The target is the sulfur carrier protein ThiS from Haloferax.

Target sequence: MQVTVYGPLRSAAGGKTVDVAPSGATVRDLLDAFVARHPSAETHLYDESGGVRPSVRVMVGARKAALDDAIPDGEPVKLFPAMRGG

Starting nanobody, numbered sequentially along the chain: EVQLVESGGGVVQPGGSLRLSCVASRITGGLHTMAWYRQTPGNQRDWLATIVRRGTTYYADSVKGRFTVSRDNAKNTVYLQMNSLRPEDTALYYCRDEYYGYWGQGTLVTVSS

In silico complex, binder last:
């Protein structure tokens, strides 16, 4: 699937839009696949324990998705990294 | 500068199993995304498996179903369980910190009848 990325994720991915192939259907699976392909993005998305940082946002269409939400086919996906301070 | 030390290599018969370990030292903030590679003489290093910080794993087709990567973040250690070993699995096996790009020194696995 194609994902639009923002901020320092653009440098990590080498572009504004990237293809990722998640191993499962959820937002969490998307984040894992993104980090596996672009390891330098790891600290923008995960804390030291492997939890997703609270300020990371994933937009599916016009809505903010929860980490365990499934991502429907054909909707635009936007990924925002953690903000400074959290 | 993270240091990575692989261990657990050795000589094993075809069909046998080995468990490789990769211990990280001089690490701050815990283990990053980690991977295993292998190399035969005169060839490039081949990617085998990746494990992200959350524990999700990815495998090359050539080892899928036979090799399992895992991690113990409390011990700063990554493992490669290798089952159903074949003579073509004979190689020098390396772990790599994919975030920084650091390599270990390698551990030799020989699969011979």
């Amino acid at each position: 699937m194609q994902v639009t990325v923002y901020g320092p994720l653009r440098s990590a991915a080498g572009g504004k839009t990237v293809d990722v192939a998640p191993s499962g259907a959820t937002v969490r699976d998307l984040l894992d696949a993104f980090v596996a392909r672009h390891p330098s993005a790891e600290t923008h998305l995960y804390d030291e324990s492997g939890g997703v940082r609270p300020s990371v946002r994933v937009m599916v269409g016009a809505r903010k998705a929860a980490l365990d939400d499934a991502i429907p086919d054909g909707e635009p996906v936007k990924l925002f990294p953690a903000m400074r301070g959290g | 500068e993270v240091q990575l030390v692989e261990s657990g290599g050795g000589v094993v018969q075809p069909g046998g199993s080995l468990r490789l370990s990769c211990v990280a030292s001089r690490i701050t903030g815990g283990l990053h995304t980690m991977a295993w590679y292998r190399q035969t003489p005169g060839n490039q290093r081949d990617w085998l498996a990746t494990i992200v910080r959350r524990g999700t794993t990815y495998y090359a087709d050539s080892v899928k179903g036979r090799f399992t990567v895992s991690r113990d973040n409390a011990k700063n250690t990554v493992y490669l369980q290798m089952n159903s070993l074949r003579p073509e699995d004979t190689a020098l096996y390396y772990c790599r910190d994919e975030y920084y790009g650091y390599w270990g020194q390698g551990t030799l696995v020989t699969v011979s009848s």

All structures and binding effects here are predictions, and none of these binders has been made or assayed.

The first mutant carries V52I in the binder's CDR2, and predicted affinity increases. Val52 rests against Asp32, Val35 and Ala36 on a target helix, while the longer Ile52 keeps only Asp32 and Ala36. Elsewhere, binder Tyr99 gains contact with target Glu42, binder Arg53 leaves target Gly50, and binder Arg54 loses its salt bridge to target Asp29. These mixed changes do not clearly explain the gain. The mutant becomes the current lead.

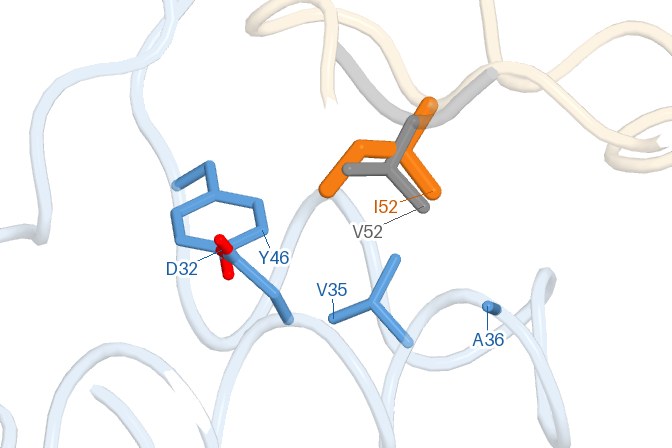
V52I beside target Asp32, Val35, Ala36 and Tyr46, with the old side chain in gray, the new one in orange and target residues in blue. These views use one predicted model apiece and draw its polar contacts as dashes; the text follows the consensus of the predictions, so the two can differ.

With H32G in CDR1, computed binding goes down sharply. Binder His32 lies against target Glu42 and hydrogen bonds to it, whereas the glycine mutant cannot be placed reliably on the target. Losing that side chain and loosening the backbone may both be costly in this setting. The lead keeps His32.

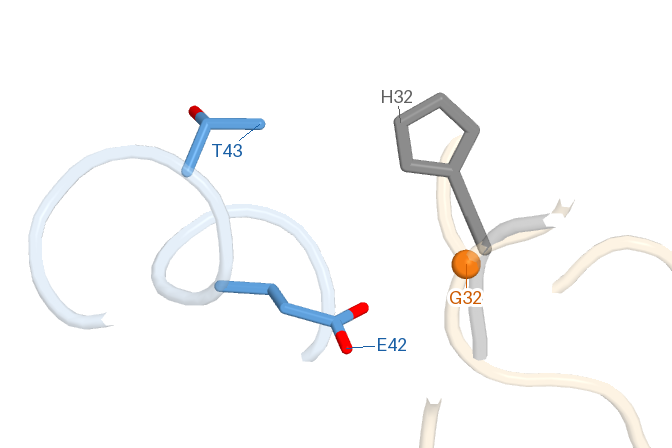
H32G shown with target Glu42 and Thr43.

Next door, T33F makes predicted binding much weaker. Binder Thr33 touches target Pro39 and hydrogen bonds to target Glu42 through both backbone and side chain. Phenylalanine has no hydroxyl and is far bulkier, so it plausibly disrupts this close fit, although the model offers no dependable complex to inspect.

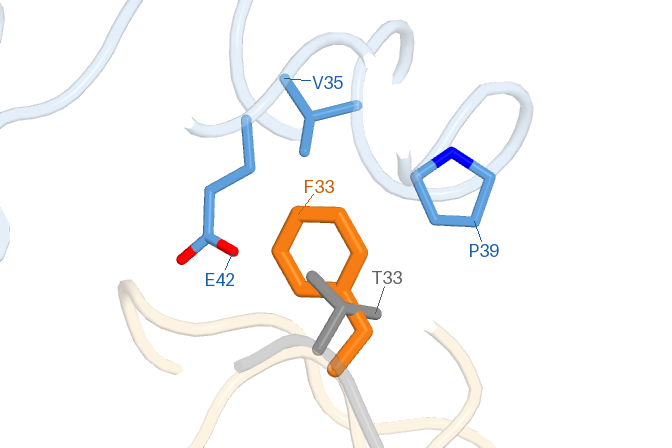
T33F near target Val35, Pro39 and Glu42.

Back in CDR2, I52N comes out behind in the prediction. The packing of binder Ile52 against target Asp32 and Ala36 gives way to an uncertain binding mode. Asparagine is similar in size, but it is polar and lacks a branch at the beta carbon, the atom next to the backbone, so it may cover the helix less well.

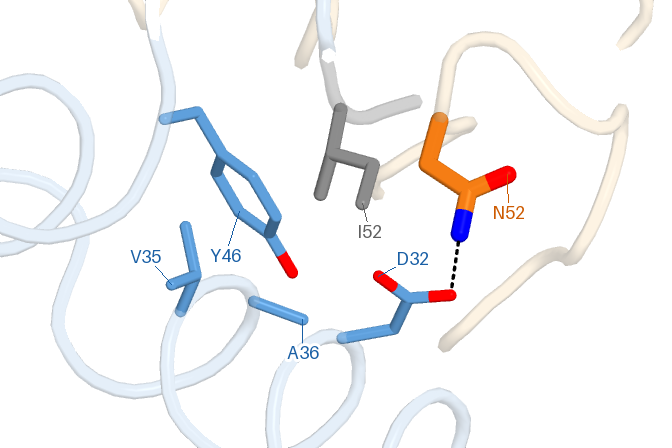
I52N with target Asp32, Val35, Ala36 and Tyr46.

At the same position, I52H leaves the nanobody far less likely to bind, by the model. Again no trustworthy placement emerges. A flat, polar imidazole ring is probably a poor shape for the spot that isoleucine fills beside target Asp32 and Ala36. The current lead still carries V52I alone.

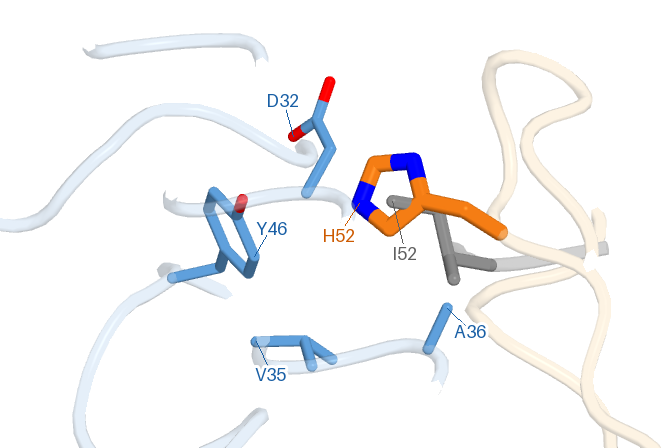
I52H alongside target Asp32, Val35, Ala36 and Tyr46.

When H32G is combined with I52T, predicted binding is stronger. The nanobody shifts on the target, and its Thr52 hydrogen bonds to target Asp32 while packing against that residue, Val35 and Ala36. Binder Gly32 only grazes target Glu42, but binder Thr33 trades its contact with target Pro39 for packing against Val35 and Glu42. Binder Thr50 gains a hydrogen bond to the backbone of target Ala36, while binder Arg53 gives up its salt bridge to target Glu42 and its packing against Glu48.

Since H32G alone falls far behind, threonine evidently suits position 52 better than isoleucine when Gly32 is present, perhaps because it keeps the beta branch and adds a hydroxyl. Whether the glycine itself helps is unresolved. A mutation that fares badly alone can thus belong to a better pair, and both are carried into the current lead.

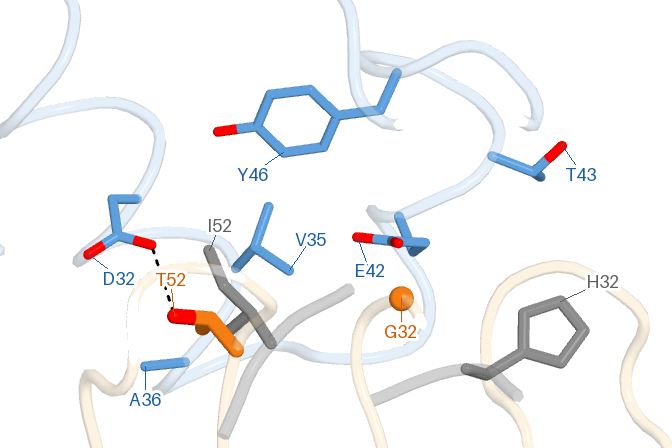
I52T and H32G with target Asp32, Val35, Ala36, Glu42 and Thr43.

Predicted affinity decreases steeply with R54E, a charge reversal in CDR2. In the current lead, binder Arg54 forms salt bridges with target Asp29 and Asp32, despite lying against the positively charged target Arg28. Glutamate could in principle pair with Arg28, but it would also face both aspartates. The mutant has no reliable docked position, which suggests that the acidic neighbors matter more.

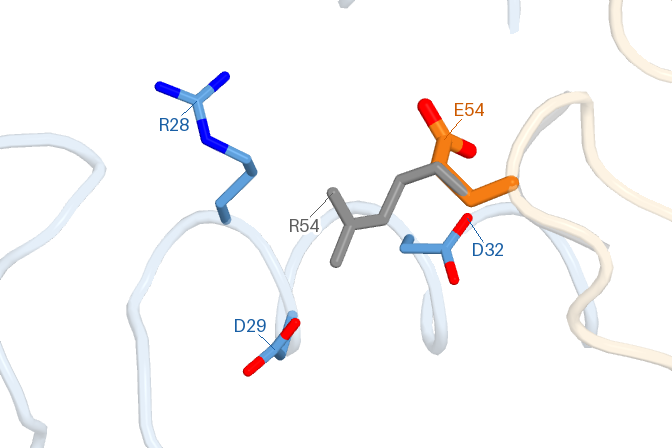
R54E laid onto the earlier design's pose, with target Arg28, Asp29 and Asp32.

The T56Y mutant, also in CDR2, comes out far behind in the prediction. Binder Thr56 hydrogen bonds to target Asp32 and touches Ala36, and with tyrosine the model cannot settle on a complex. Both residues have a hydroxyl, but tyrosine holds it at the far end of a large ring, probably too far out to make the same bond.

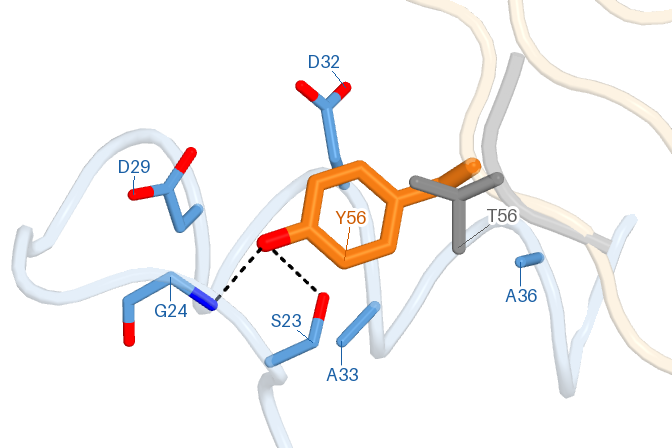
T56Y among target Ser23, Asp29, Asp32, Ala33 and Ala36.

Further along CDR2, Y58D sends computed binding up by a large margin. Binder Tyr58 packs against target Ala36 and Arg37 and hydrogen bonds to the arginine. Asp58 keeps both neighbors and forms a salt bridge with Arg37, so charge pairing is the likely source of the gain. The binder's framework Trp47 also meets target Arg37 now, and its Thr56 settles against target Ser23 and Asp32. Y58D joins H32G and I52T in the current lead.

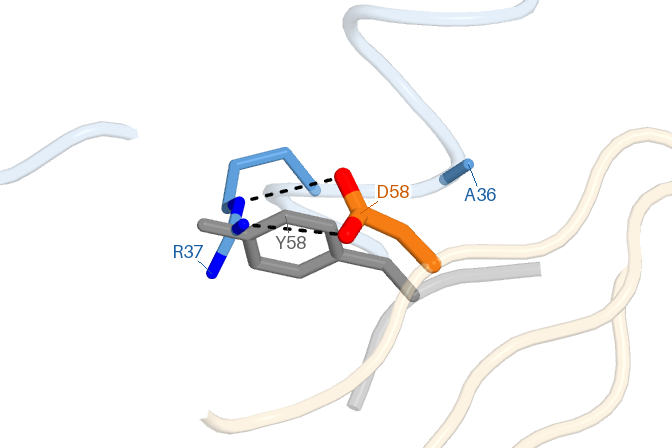
Y58D next to target Ala36 and Arg37.

With T52A, predicted binding is weaker. Binder Ala52 scarcely reaches target Asp32, losing threonine's hydrogen bond there and its packing against Val35 and Ala36. Binder Thr56 also loses its hydrogen bond to target Asp32 and its contact with Ser23. Taken with the asparagine and histidine results, this suggests that position 52 needs a compact, beta-branched side chain.

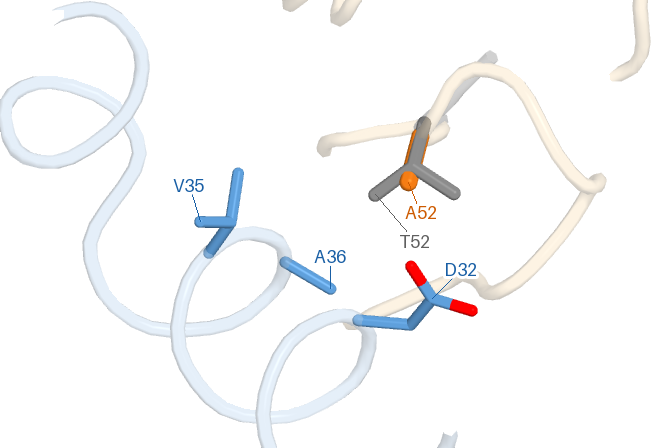
T52A facing target Asp32, Val35 and Ala36.

The CDR2 mutation Y59S leaves predicted affinity essentially unchanged. Binder Tyr59 only brushes target Arg37, whereas Ser59 makes a backbone hydrogen bond to it, and binder Arg53 adds one to the backbone of target Ser49. Extra hydrogen bonds need not bring a net gain, possibly because they replace bonds to water. The lead retains Tyr59.

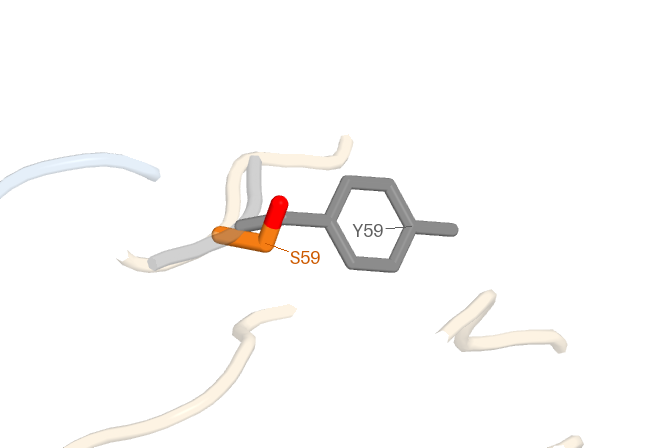
Y59S, with no target residue close enough to be drawn.

Pairing Y59R in CDR2 with Y99S in CDR3 makes the nanobody less likely to bind, by the model. Binder Arg59 makes a backbone hydrogen bond to target Arg37, as serine does. In the lead, binder Tyr99 spreads across target Glu42, Thr43, Asp47 and Glu48, hydrogen bonding to the Glu48 backbone and to the target's own Arg53. Ser99 offers only a hydrogen bond to Glu42. Binder Thr33 also loses its backbone bond to target Glu42, and binder Tyr100 its bond to target Glu48. The missing ring at 99 is the likelier cause, though this pair does not isolate it.

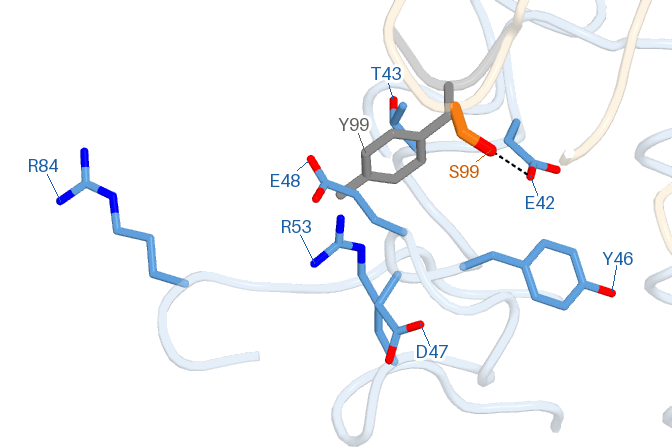
Y99S with target Glu42, Thr43, Asp47, Glu48 and Arg53.

For T52H together with R53T, both in CDR2, computed binding drops a long way. In the lead, binder Thr52 holds the target helix, while binder Arg53 hydrogen bonds to the backbone of target Glu48 and lies along Ser49 and Gly50. The mutant's placement is too uncertain to assign new contacts. The result agrees with the earlier histidine at 52, but the share due to R53T is unknown.

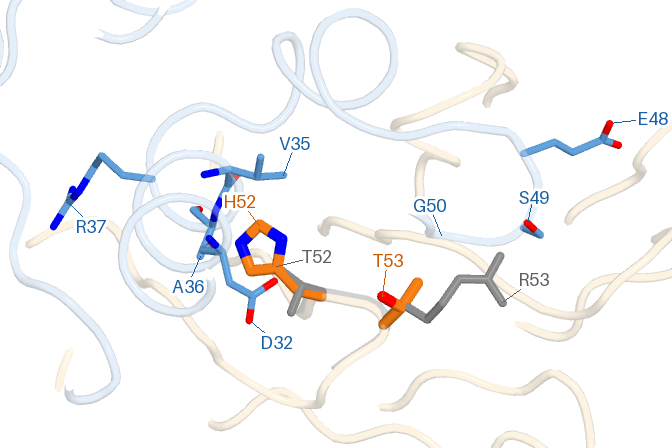
T52H and R53T laid onto the earlier design's pose, with target Asp32, Val35, Ala36, Glu48, Ser49 and Gly50.

A mutant with G32H in CDR1 and Y99G in CDR3 comes out behind in the prediction. The restored binder His32 now touches target Glu48 and hydrogen bonds to its backbone. Binder Gly99, however, hardly meets target Glu42 and Thr43, and binder Tyr100 loses its hold on Glu48. The histidine's new contacts may fail to make up for the lost tyrosine, although either mutation could contribute.

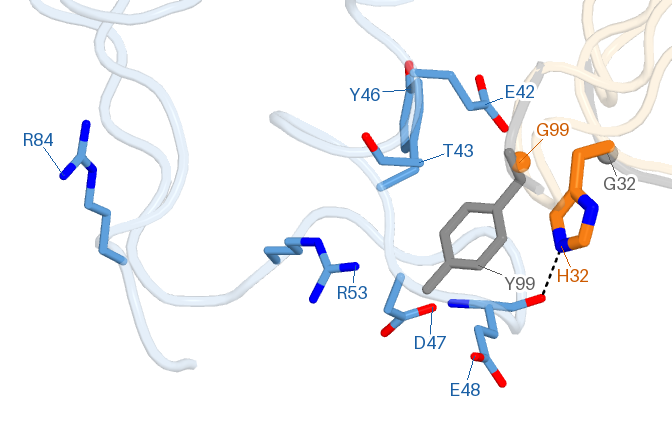
Y99G and G32H near target Glu42, Thr43, Asp47, Glu48 and Arg53.

With Y99F alone, computed binding stays about level. Binder Phe99 keeps the packing against target Glu42, Thr43, Asp47 and Glu48, but lacks the hydrogen bonds to the Glu48 backbone and target Arg53. Because only the hydroxyl is removed, this comparison suggests that the ring supplies most of what the position contributes. Tyr99 stays in the lead.

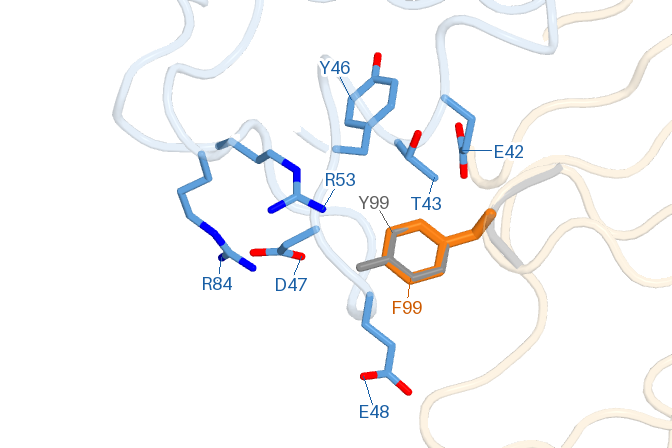
Y99F beside target Glu42, Thr43, Asp47, Glu48 and Arg53.

In CDR1, T33V decreases predicted affinity. Valine has nearly the shape of threonine, with a methyl in place of the hydroxyl. Binder Val33 still sits against target Val35 and Glu42, but the hydrogen bonds to Glu42 disappear, and binder Thr52 loses contact with target Val35. Unlike the hydroxyl at 99, this one appears to matter, which also fits the T33F result.

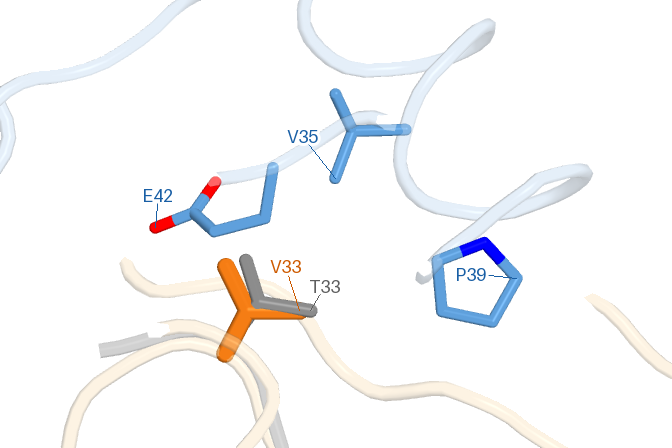
T33V with target Val35, Pro39 and Glu42.

Combining R53Y and D58G in CDR2 gives weaker predicted binding. Binder Tyr53 touches target Gly50 but lacks arginine's contact with Ser49 and its bond to the Glu48 backbone. Binder Gly58 loses the salt bridge to target Arg37 and only skims Ala36. Binder Thr56 also leaves target Ser23, and binder Tyr99 no longer bonds to the backbone of target Glu48. Both mutations remove interactions, so the cost cannot be assigned to just one, and neither is kept.

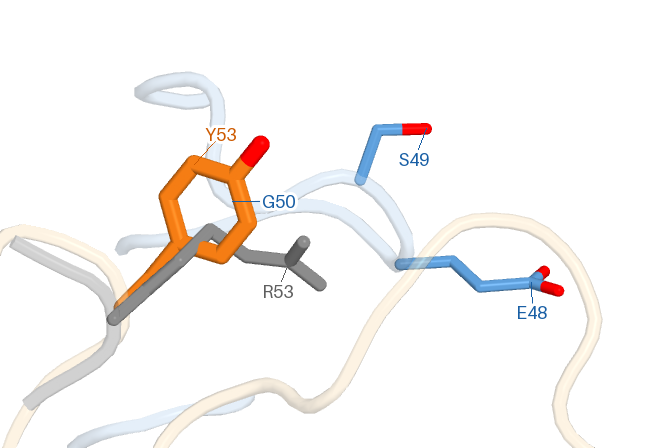
R53Y next to target Glu48, Ser49 and Gly50.

The best design overall is the lead established by Y58D. It differs from the starting nanobody by H32G, V52T and Y58D, and its predicted binding is much stronger, with a confidently modelled interface.

Final sequence: EVQLVESGGGVVQPGGSLRLSCVASRITGGLGTMAWYRQTPGNQRDWLATITRRGTTDYADSVKGRFTVSRDNAKNTVYLQMNSLRPEDTALYYCRDEYYGYWGQGTLVTVSS

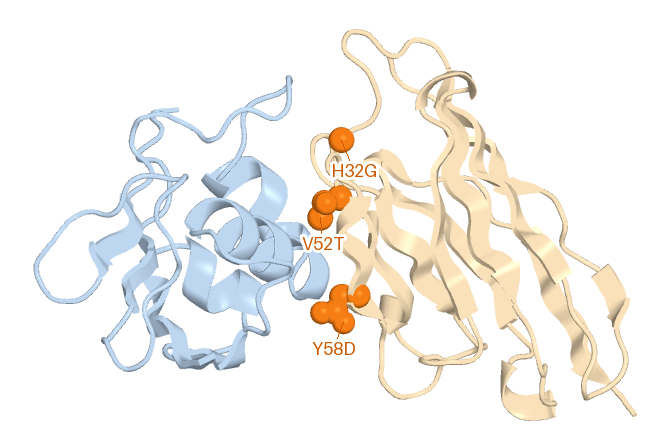
The whole final complex, with the target in pale blue, the binder in pale orange and side chains that differ from the start as orange spheres.

Against ThiS, the predictions favor a CDR2 that matches the charges along the target helix: arginine at binder position 54 for target Asp29 and Asp32, and aspartate at binder position 58 for target Arg37. Between them, they favor compact, beta-branched residues, with binder Thr52 and Thr56 both hydrogen bonding to target Asp32. The benefit of Thr52 is seen alongside binder Gly32, so the two are best kept together.

On the neighboring surface, the model prefers threonine at binder position 33 to bond with target Glu42, and an aromatic ring at binder position 99, either tyrosine or phenylalanine, to cover target Glu42, Thr43, Asp47 and Glu48. Binder Arg53 and Tyr100 add contacts around the target's Glu48 loop, though their separate worth is untested, and binder position 59 tolerates serine. The predictions argue against bulky rings at binder positions 33, 52 and 56, a negative charge at 54, alanine or asparagine at 52, loss of the hydroxyl at 33 and, less certainly, small residues in place of the ring at 99.